The starting design is a helical minibinder of 114 residues that lies against homoarginine-6-hydroxylase 2-ODD-C23.2 from Arabidopsis thaliana, mainly along its second helix. None of these binders has been made or assayed; structures and binding effects alike are predictions.

Target sequence: MVIYHRKVVFTYVRAKRFYHFLNIEMVTDFKSLLPVIDISPLLAKCDDFDMAEDAGVVEVVGKLDRACRDVGFFYVIGHGISDDLINKVKEMTHQFFELPYEEKLKIKITPTAGYRGYQRIGVNFTSGKQDMHEAIDCYREFKQGKHGDIGKVLEGPNQWPGNPQEYKDLMEKYIKLCTDLSRNILRGISLALGGSPYEFEGKMLRDPFWVMRIIGYPGVNQENVIGCGAHTDYGLLTLINQDDDKTALQVKNVDGDWIPAIPIPGSFICNIGDMLTILSNGVYQSTLHKVINNSPKYRVCVAFFYETNFEAEVEPLDIFKEKHPRKETSQVAKRVVYGQHLINKVLTTFANLVENS

Starting binder: DERVKRLIEIAEELLKYAEELIKNGDLEEAIKAAEWLLLEVKYLIFLARMLMEQGDLEAARRLLQLATELINLAQEIVDLALKLNPDSEEAKRLLEEVKKLIDRLEQLLEEIKN

A model of the two together, with the target as the first chain:
């Protein structure tokens, strides 16, 4: 009986260690309440003509569909972007935000800089509430005159930090990789909605605009400091690269509860935006999210926004209207001009920024 | 049907766009138009495969013939781009994609015969 009792205790300890090991993976699902999706099977086949039939792709597509129907937020692993690059992006961003205020102001946001550049702490508001963050706003660069009078507002180069010296080259490489990754995830989402892989690469979508917000959240000694008020993202897809050891992002689930999006090292947090809601004929809903700071440590977040073409007139895609018909009383927005909305938002944000400086 | 009609219209617009860009010396934008032609080819291949699974081989053949025409146009643009700038990495990448698409089209056309 003593030997049998020790074997039972040993088996219990092994089960507890096994449960703890599983709980690390389940803790990702349990603590975050957000799905973790390994997209490597999708990426391996996303350029293949028969990708829709690949068993690995079908599995990833099913996970994307469930995530987008449920919370609209998920972690992406197996994305092929190196940990070194992901971490360097955050490290160099930390280095820039640690500079004296006068050095950061050298790239401050101005109309003559195309509304691109640095914004100091406390000048941004979301829904009338002050956001406690600083940021660099970057947009896709385009040739003068390409987008007519509306686009003229955003003409010109991005203002990249000169310190660290490598910042511009690093971020331009990162943006290219994020653009490619977002396109490939959207091929999976297109299949999830029952279309071809290419439904988000049609005439108004195949030359996507992008936005990048490089955000720093100062450390706080108070609880529940608003770093960024509750909002949905406007575009198609957002990729979030955030500091690994600080949880501040909260996501509103379908039950109306705010759940934490705990960082997973080496992953992106990915979410859908308002334009994807429209294009999917309302099948996928963009998700309210906010940033609440409770940490005395500085936190960096680099958000990449994959958008439509600048000139896009966005309406539900015909194939998704056919596959996912809606009732006549639906409240789905009819037609939205992306570039005009973006410019209106840029001008309003800057006007508020000037008023509050 | 209506989707095929729309795809033909898009392809014709892309052709005119690319020809004008080449005339004006906008080679990088012409290469982008070629890339978009190849996206239309990929979509046509997807539709053709769906029609083959449904047994509508004549419609599938028509889509693959259209895809072949678009690939030839894209290849002409890419070839001109490489003639004008042999170091263009984007044009080299598109040329490799053209070769893959041609091979895929030949495979599908052979499957229709069998």
């Amino acid at each position: 009986m003593v030997i049998y009792h020790r074997k039972v205790v040993f088996t219990y300890v092994r089960a507890k260690r096994f449960y703890h090991f599983l709980n690390i993976e389940m803790v990702t699902d349990f603590k975050s309440l957000l799905p973790v999706i390994d997209i490597s099977p999708l990426l391996a086949k996303c350029d293949d003509f028969d990708m829709a039939e690949d068993a690995g792709v079908v599995e990833v597509v099913g996970k994307l569909d469930r995530a987008c129907r449920d919370v609209g937020f998920f972690y992406v692993i197996g994305h092929g972007i190196s940990d070194d690059l992901i971490n360097k992006v955050k490290e160099m961003t930390h280095q820039f935000f640690e500079l004296p205020y006068e050095e950061k102001l050298k790239i401050k946001i101005t109309p003559t800089a195309g509304y691109r550049g640095y914004q100091r702490i406390g000048v941004n508001f979301t829904s009338g509430k002050q956001d406690m963050h600083e940021a660099i706003d970057c947009y896709r660069e385009f040739k003068q005159g390409k987008h007519g009078d509306i686009g003229k507002v955003l003409e010109g180069p991005n203002q990249w930090p000169g310190n660290p010296q490598e910042y511009k080259d690093l971020m331009e490489k990162y943006i290219k990789l994020c653009t490619d990754l977002s396109r490939n995830i959207l091929r999976g989402i297109s299949l999830a909605l029952g279309g071809s892989p290419y439904e988000f690469e049609g005439k108004m979508l195949r030359d996507p605009f992008w936005v990048m917000r490089i955000i720093g959240y100062p450390g706080v000694n108070q609880e529940n400091v608003i770093g960024c008020g509750a909002h949905t993202d406007y575009g198609l897809l957002t990729l979030i690269n955030q500091d690994d050891d600080k949880t501040a992002l909260q996501v509103k689930n379908v039950d109306g509860d705010w759940i934490p999006a705990i960082p997973i090292p080496g992953s992106f947090i990915c979410n859908i935006g308002d334009m994807l809601t429209i294009l999917s004929n309302g099948v996928y809903q963009s998700t309210l999210h906010k940033v609440i700071n409770n940490s005395p440590k500085y936190r960096v977040c680099v958000a990449f926004f994959y958008e439509t073409n600048f000139e896009a007139e966005v309406e539900p895609l015909d194939i998704f209207k056919e596959k996912h018909p809606r009732k006549e009383t639906s409240q789905v927005a009819k037609r939205v001009v992306y570039g005009q909305h973006l410019i209106n938002k840029v001008l309003t944000t800057f006007a508020n920024l000037v008023e509050n400086s | 049907d209506e989707r095929v009609k729309r795809l033909i219209e898009i392809a014709e617009e892309l052709l005119k766009y690319a020809e004008e860009l080449i005339k004006n010396g906008d080679l990088e934008e012409a290469i982008k138009a070629a890339e978009w032609l190849l996206l239309e080819v990929k979509y046509l291949i997807f539709l053709a495969r769906m029609l083959m699974e449904q047994g509508d081989l004549e419609a599938a053949r028509r889509l693959l013939q259209l895809a072949t025409e678009l690939i030839n146009l894209a290849q002409e643009i890419v070839d001109l781009a490489l003639k004008l700038n042999p170091d263009s990495e984007e044009a080299k990448r598109l040329l490799e994609e053209v070769k893959k698409l041609i091979d895929r089209l030949e495979q599908l056309l052979e499957e229709i015969k069998n």

Helix 2 runs across a surface built largely of target loops. Near one end, binder W36 rests on target R206 and D207, and binder E40 forms a salt bridge with that arginine. In the middle, binder L39, Y43 and F46 cover the target stretch from S196 to E201. Binder K42, with L101 and R104 from helix 4, gathers around target F49. From helix 1, binder E13 pairs with target K203, and binder L14 leans on target R206.

## Mutant 1: I10L+Y17E+A30L

With I10L+Y17E+A30L, predicted binding is weaker than for the starting design. On helix 1, binder I10 only grazes target R206, whereas the leucine settles against target K203. Binder positions 17 and 30 have no lasting contact before or after. Elsewhere, binder E40 loses its salt bridge to target R206, and binder R49 its hydrogen bond to the backbone of target F49. Those losses may outweigh the new packing.

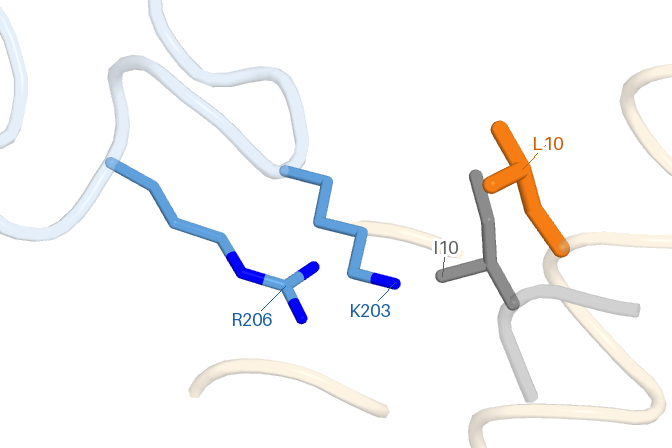
The I10L change, with the old side chain in gray, the new one in orange, and target K203 and R206 in blue. Each close-up shows one of several predicted models, with close polar atoms joined by dashes; the discussion ignores those that don't recur across predictions.

## Mutant 2: I10F+Y17E

I10F+Y17E lowers predicted affinity. The phenylalanine lies against target K203, as the leucine did, and binder E17 again finds no steady partner. Binder R3 gains a salt bridge to target E322, but binder L14 comes away from target R206. Either change could be responsible, and the starting design remains the parent sequence.

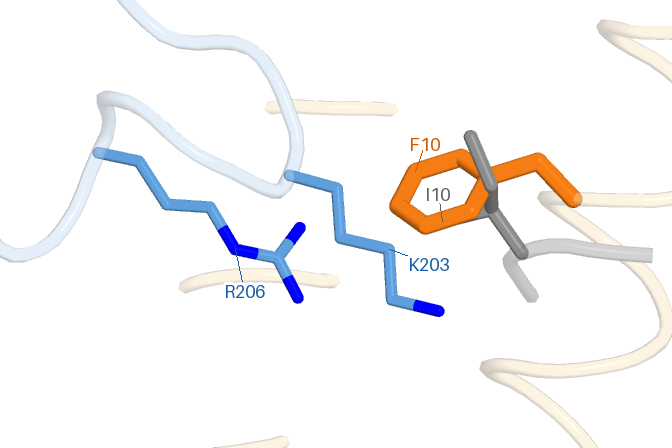
The I10F change beside target K203 and R206.

## Mutant 3: L39R

The single change L39R makes the modelled interaction much weaker. Binder L39 sits midway along helix 2, against target E201. An arginine might seem a natural partner for that glutamate, but the mutant cannot be placed on the target with any confidence, so there are no new contacts to read. Possibly a long, charged side chain is hard to accommodate in the middle of the interface.

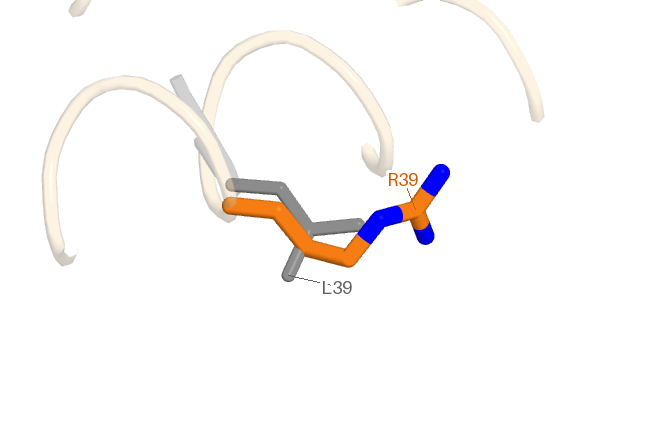
The L39R change, with the old binder laid onto the new pose and no target residue near enough to draw.

## Mutant 4: I10R+L47Y

Predicted affinity is much higher with I10R+L47Y. On helix 2, binder L47 has no stable contact, while the tyrosine lies against target S196 and hydrogen bonds to target E199. A ring tipped with a hydroxyl plausibly suits this polar loop, offering both reach and a donor. Binder R10 merely brushes target E201 and G202.

Helix 1 also engages differently: binder R3 and R6 form salt bridges with target E322, and R6 rests on target D318, while binder L14 and E40 let go of target R206. The gain cannot be divided between the two changes, and both enter the parent sequence.

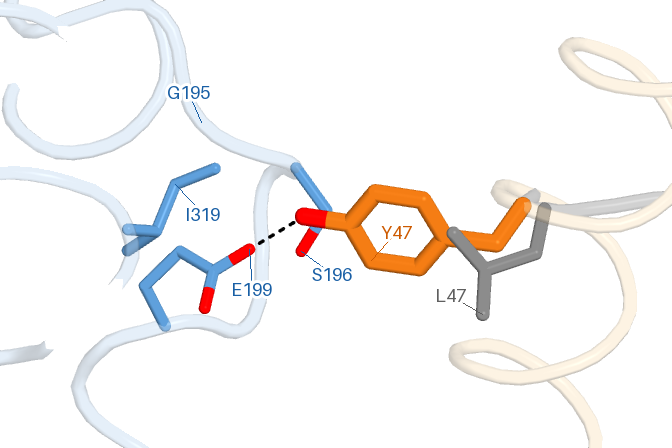
The L47Y change with target G195, S196, E199 and I319.

## Mutant 5: Y17E+Y47A

Y17E+Y47A has a strongly negative predicted effect. Alanine at binder position 47 keeps neither the packing on target S196 nor the hydrogen bond to target E199. Binder Y43 also leaves target S196, and binder R6 leaves target D318. Binder E17 does form salt bridges with target K203 and R206, but these apparently cannot make up for what is lost.

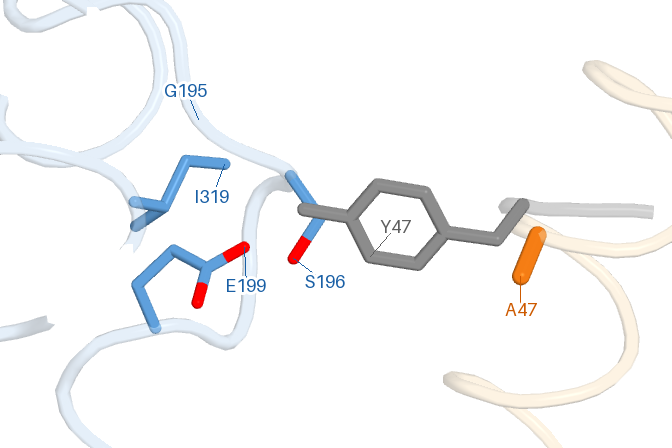
The Y47A change with target G195, S196, E199 and I319.

## Mutant 6: R10L+Y17E+Y47L

Combining R10L+Y17E+Y47L leaves predicted binding much weaker. Back as leucine, binder position 47 loses its hold on target S196 and E199, which suggests that hydrophobic bulk is no substitute for tyrosine here. Binder L10 meets target K203, and binder E17 only skims target R206. Binder D26 gains a salt bridge to target K143, but binder R6 detaches from target D318 and E322.

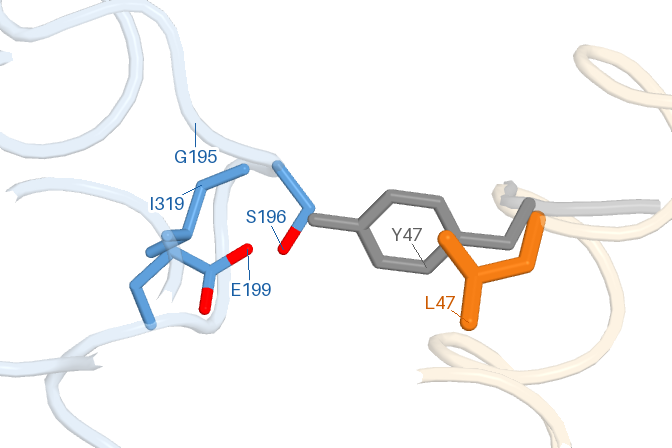
The Y47L change with target G195, S196, E199 and I319.

## Mutant 7: R3A+R10A+Y17E

For R3A+R10A+Y17E, predicted affinity is lower. In the parent sequence, binder R3 lies on target I319 and pairs with target E322, and binder R10 lightly touches the target; neither alanine keeps a contact. Binder E17 bridges to target R206, and binder E13 gains packing on target K203. Since binder Y47 is retained, helix 1 seems to matter in its own right, perhaps through its arginines facing acidic target residues.

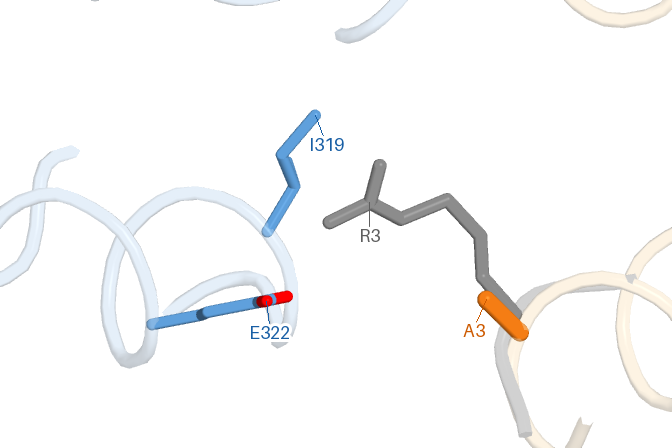
The R3A change beside target I319 and E322.

## Mutant 8: I45F+Q54E

The modelled interaction gets stronger with I45F+Q54E, both on helix 2. Binder I45 makes no steady contact, but the phenylalanine reaches target F49, an aromatic side chain well suited to packing with another ring. Binder position 54 stays out of contact as either residue. The structure therefore points to the phenylalanine, although no mutant separates the two changes. Both join the parent sequence.

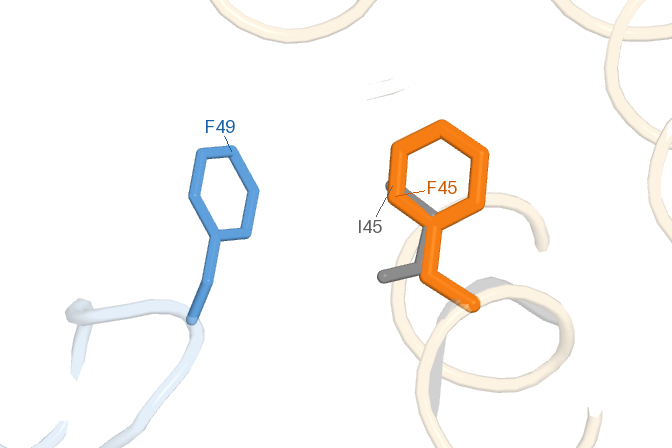
The I45F change beside target F49.

## Mutant 9: L14W

L14W weakens predicted binding. On helix 1, binder L14 hardly reaches target R206, whereas the tryptophan covers both target K203 and R206. Binder W36 gains a backbone hydrogen bond with target R206, and binder E40 a salt bridge to it. However, the salt bridges from binder R6 to target D318 and from binder E13 to target K203 disappear. The large ring may shift helix 1 at their expense, and the leucine stays.

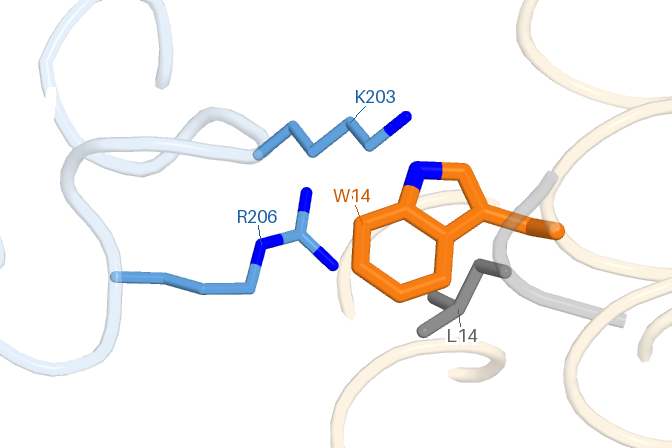
The L14W change beside target K203 and R206.

## Mutant 10: L39I

The predicted effect of L39I is positive. Binder L39 touches target Y198 and E201, while the isoleucine keeps only the tyrosine. The additions come nearby: binder R10 hydrogen bonds to the backbone of target Y198, and binder K42 hydrogen bonds to the backbone of target D47 and lies against target F49. Isoleucine branches closer to the main chain, which may let its neighbours seat better. Together with L39R, this suggests a preference for a compact hydrophobic residue. The change is carried into the parent sequence.

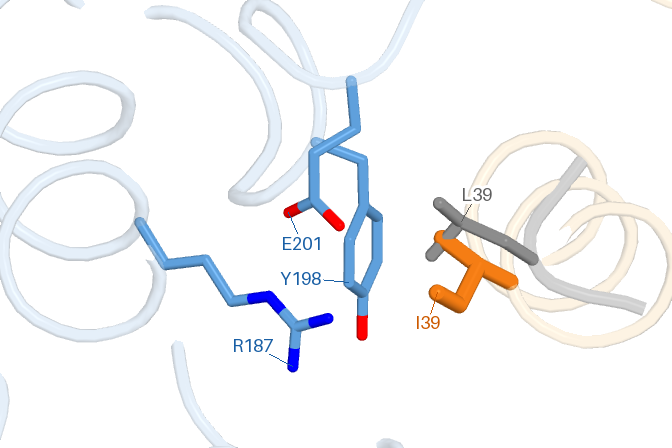
The L39I change with target R187, Y198 and E201.

## Mutant 11: R10S+W36D+L101Y

Predicted binding is weaker for R10S+W36D+L101Y. Serine at binder position 10 removes a like-charge approach to target R206, but gives up the hydrogen bond to target Y198 and the packing on target G202, and just grazes target K203. Binder D36 still touches target R206, without the tryptophan's hydrogen bond to that backbone or its contact with target D207; despite the opposite charges, no salt bridge appears.

On helix 4, binder Y101 rests on target F49 as the leucine did. Binder R3 replaces R6 as the partner of target E322, and binder E13 and L14 lose their packing. Positions 10 and 36 look the likelier causes, though neither is isolated.

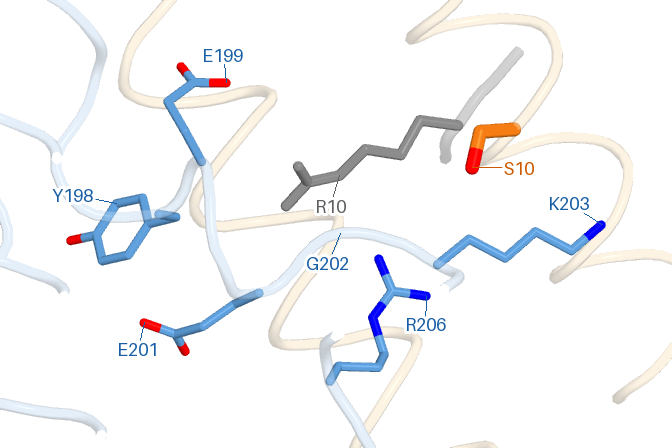
The R10S change with target Y198, E199, E201, G202, K203 and R206.

## Mutant 12: D1S

D1S leaves predicted affinity essentially unchanged. Neither residue at the binder's N-terminus holds on to the target, which probably explains the indifference. Binder I39 picks up contact with target E201 to no evident benefit, and the parent sequence stands.

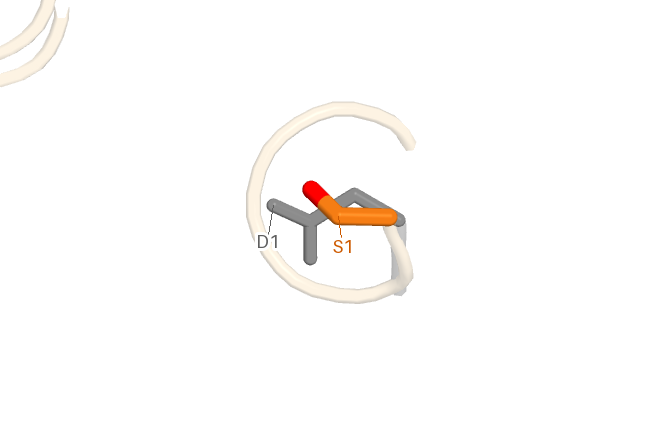
The D1S change, with no target residue close enough to draw.

## Mutant 13: V4L

With V4L, the modelled interaction is about as strong as before. This helix 1 position has no persistent contact as valine or leucine. Binder I39 again touches target E201, while binder R6 loses its salt bridge to target D318. The change is not kept.

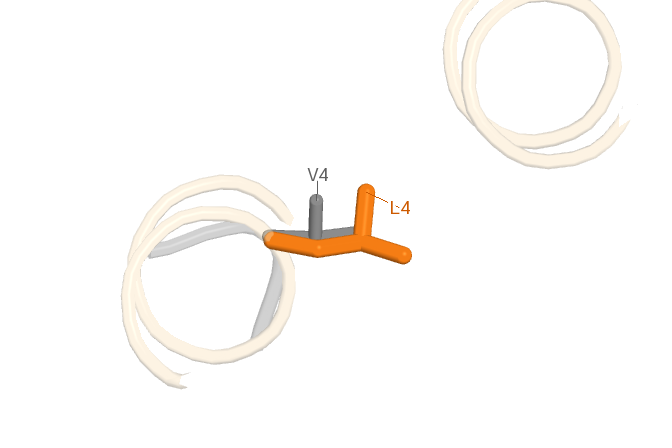
The V4L change, with no target residue within drawing range.

## Mutant 14: K5E

The predicted effect of K5E is roughly neutral. The charge reversal falls on another helix 1 position that engages the target in neither form. Binder I39 gains contact with target E201, and binder F45 slips off target F49, a caution against resting too much on any one modelled contact. The parent sequence is retained.

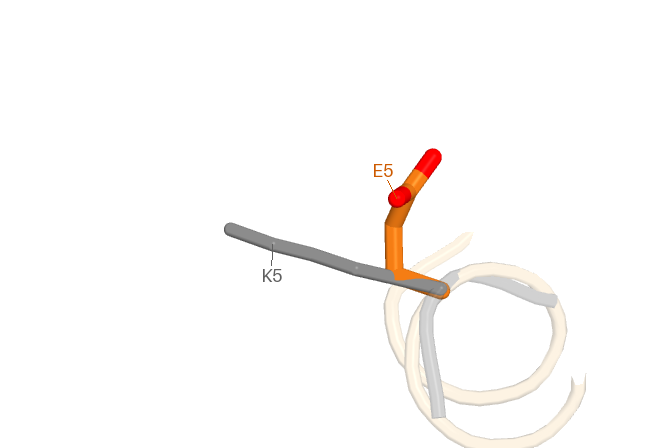
The K5E change, with no target residue near enough to show.

## The final design and what the target favors

The best design is mutant 10, which carries I10R+L39I+I45F+L47Y+Q54E. Its predicted binding is much stronger than that of the starting design, and its interface is modelled with confidence.

Final binder: DERVKRLIERAEELLKYAEELIKNGDLEEAIKAAEWLLIEVKYLFFYARMLMEEGDLEAARRLLQLATELINLAQEIVDLALKLNPDSEEAKRLLEEVKKLIDRLEQLLEEIKN

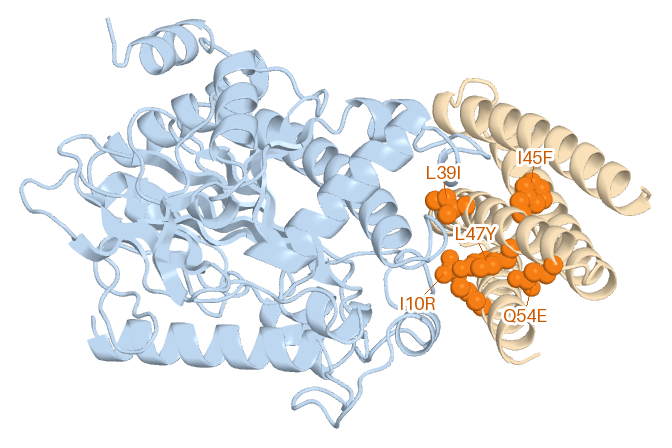
The whole final complex, with the target in pale blue, the binder in pale orange, and side chains that differ from the start as orange spheres.

The predictions favor a helix 2 rich in aromatic side chains: binder W36 on target R206 and D207, binder Y43 and F46 along target S196 to Y198, and a tyrosine at binder position 47 to reach target S196 and E199. They also favor surrounding target F49 with binder K42, F45, L101 and R104. Isoleucine at binder position 39 is the only gain shown by a single change; the support for the others comes from paired changes.

Around this core, the favored design uses basic residues against acidic patches, with binder R6 at target D318 and E322 and binder R49 at target D50 and E53. Binder R10 reaches the backbone of target Y198, and binder E40 pairs with target R206.

On the binder, the predictions argue against arginine at 39 and tryptophan at 14 and, less directly, against replacing R10, W36 or Y47 with smaller residues. Every mutant containing Y17E has lower predicted affinity, even when the glutamate forms salt bridges, though that change is never tried alone. The changes at binder positions 1, 4 and 5, which have no steady target contact, make little predicted difference.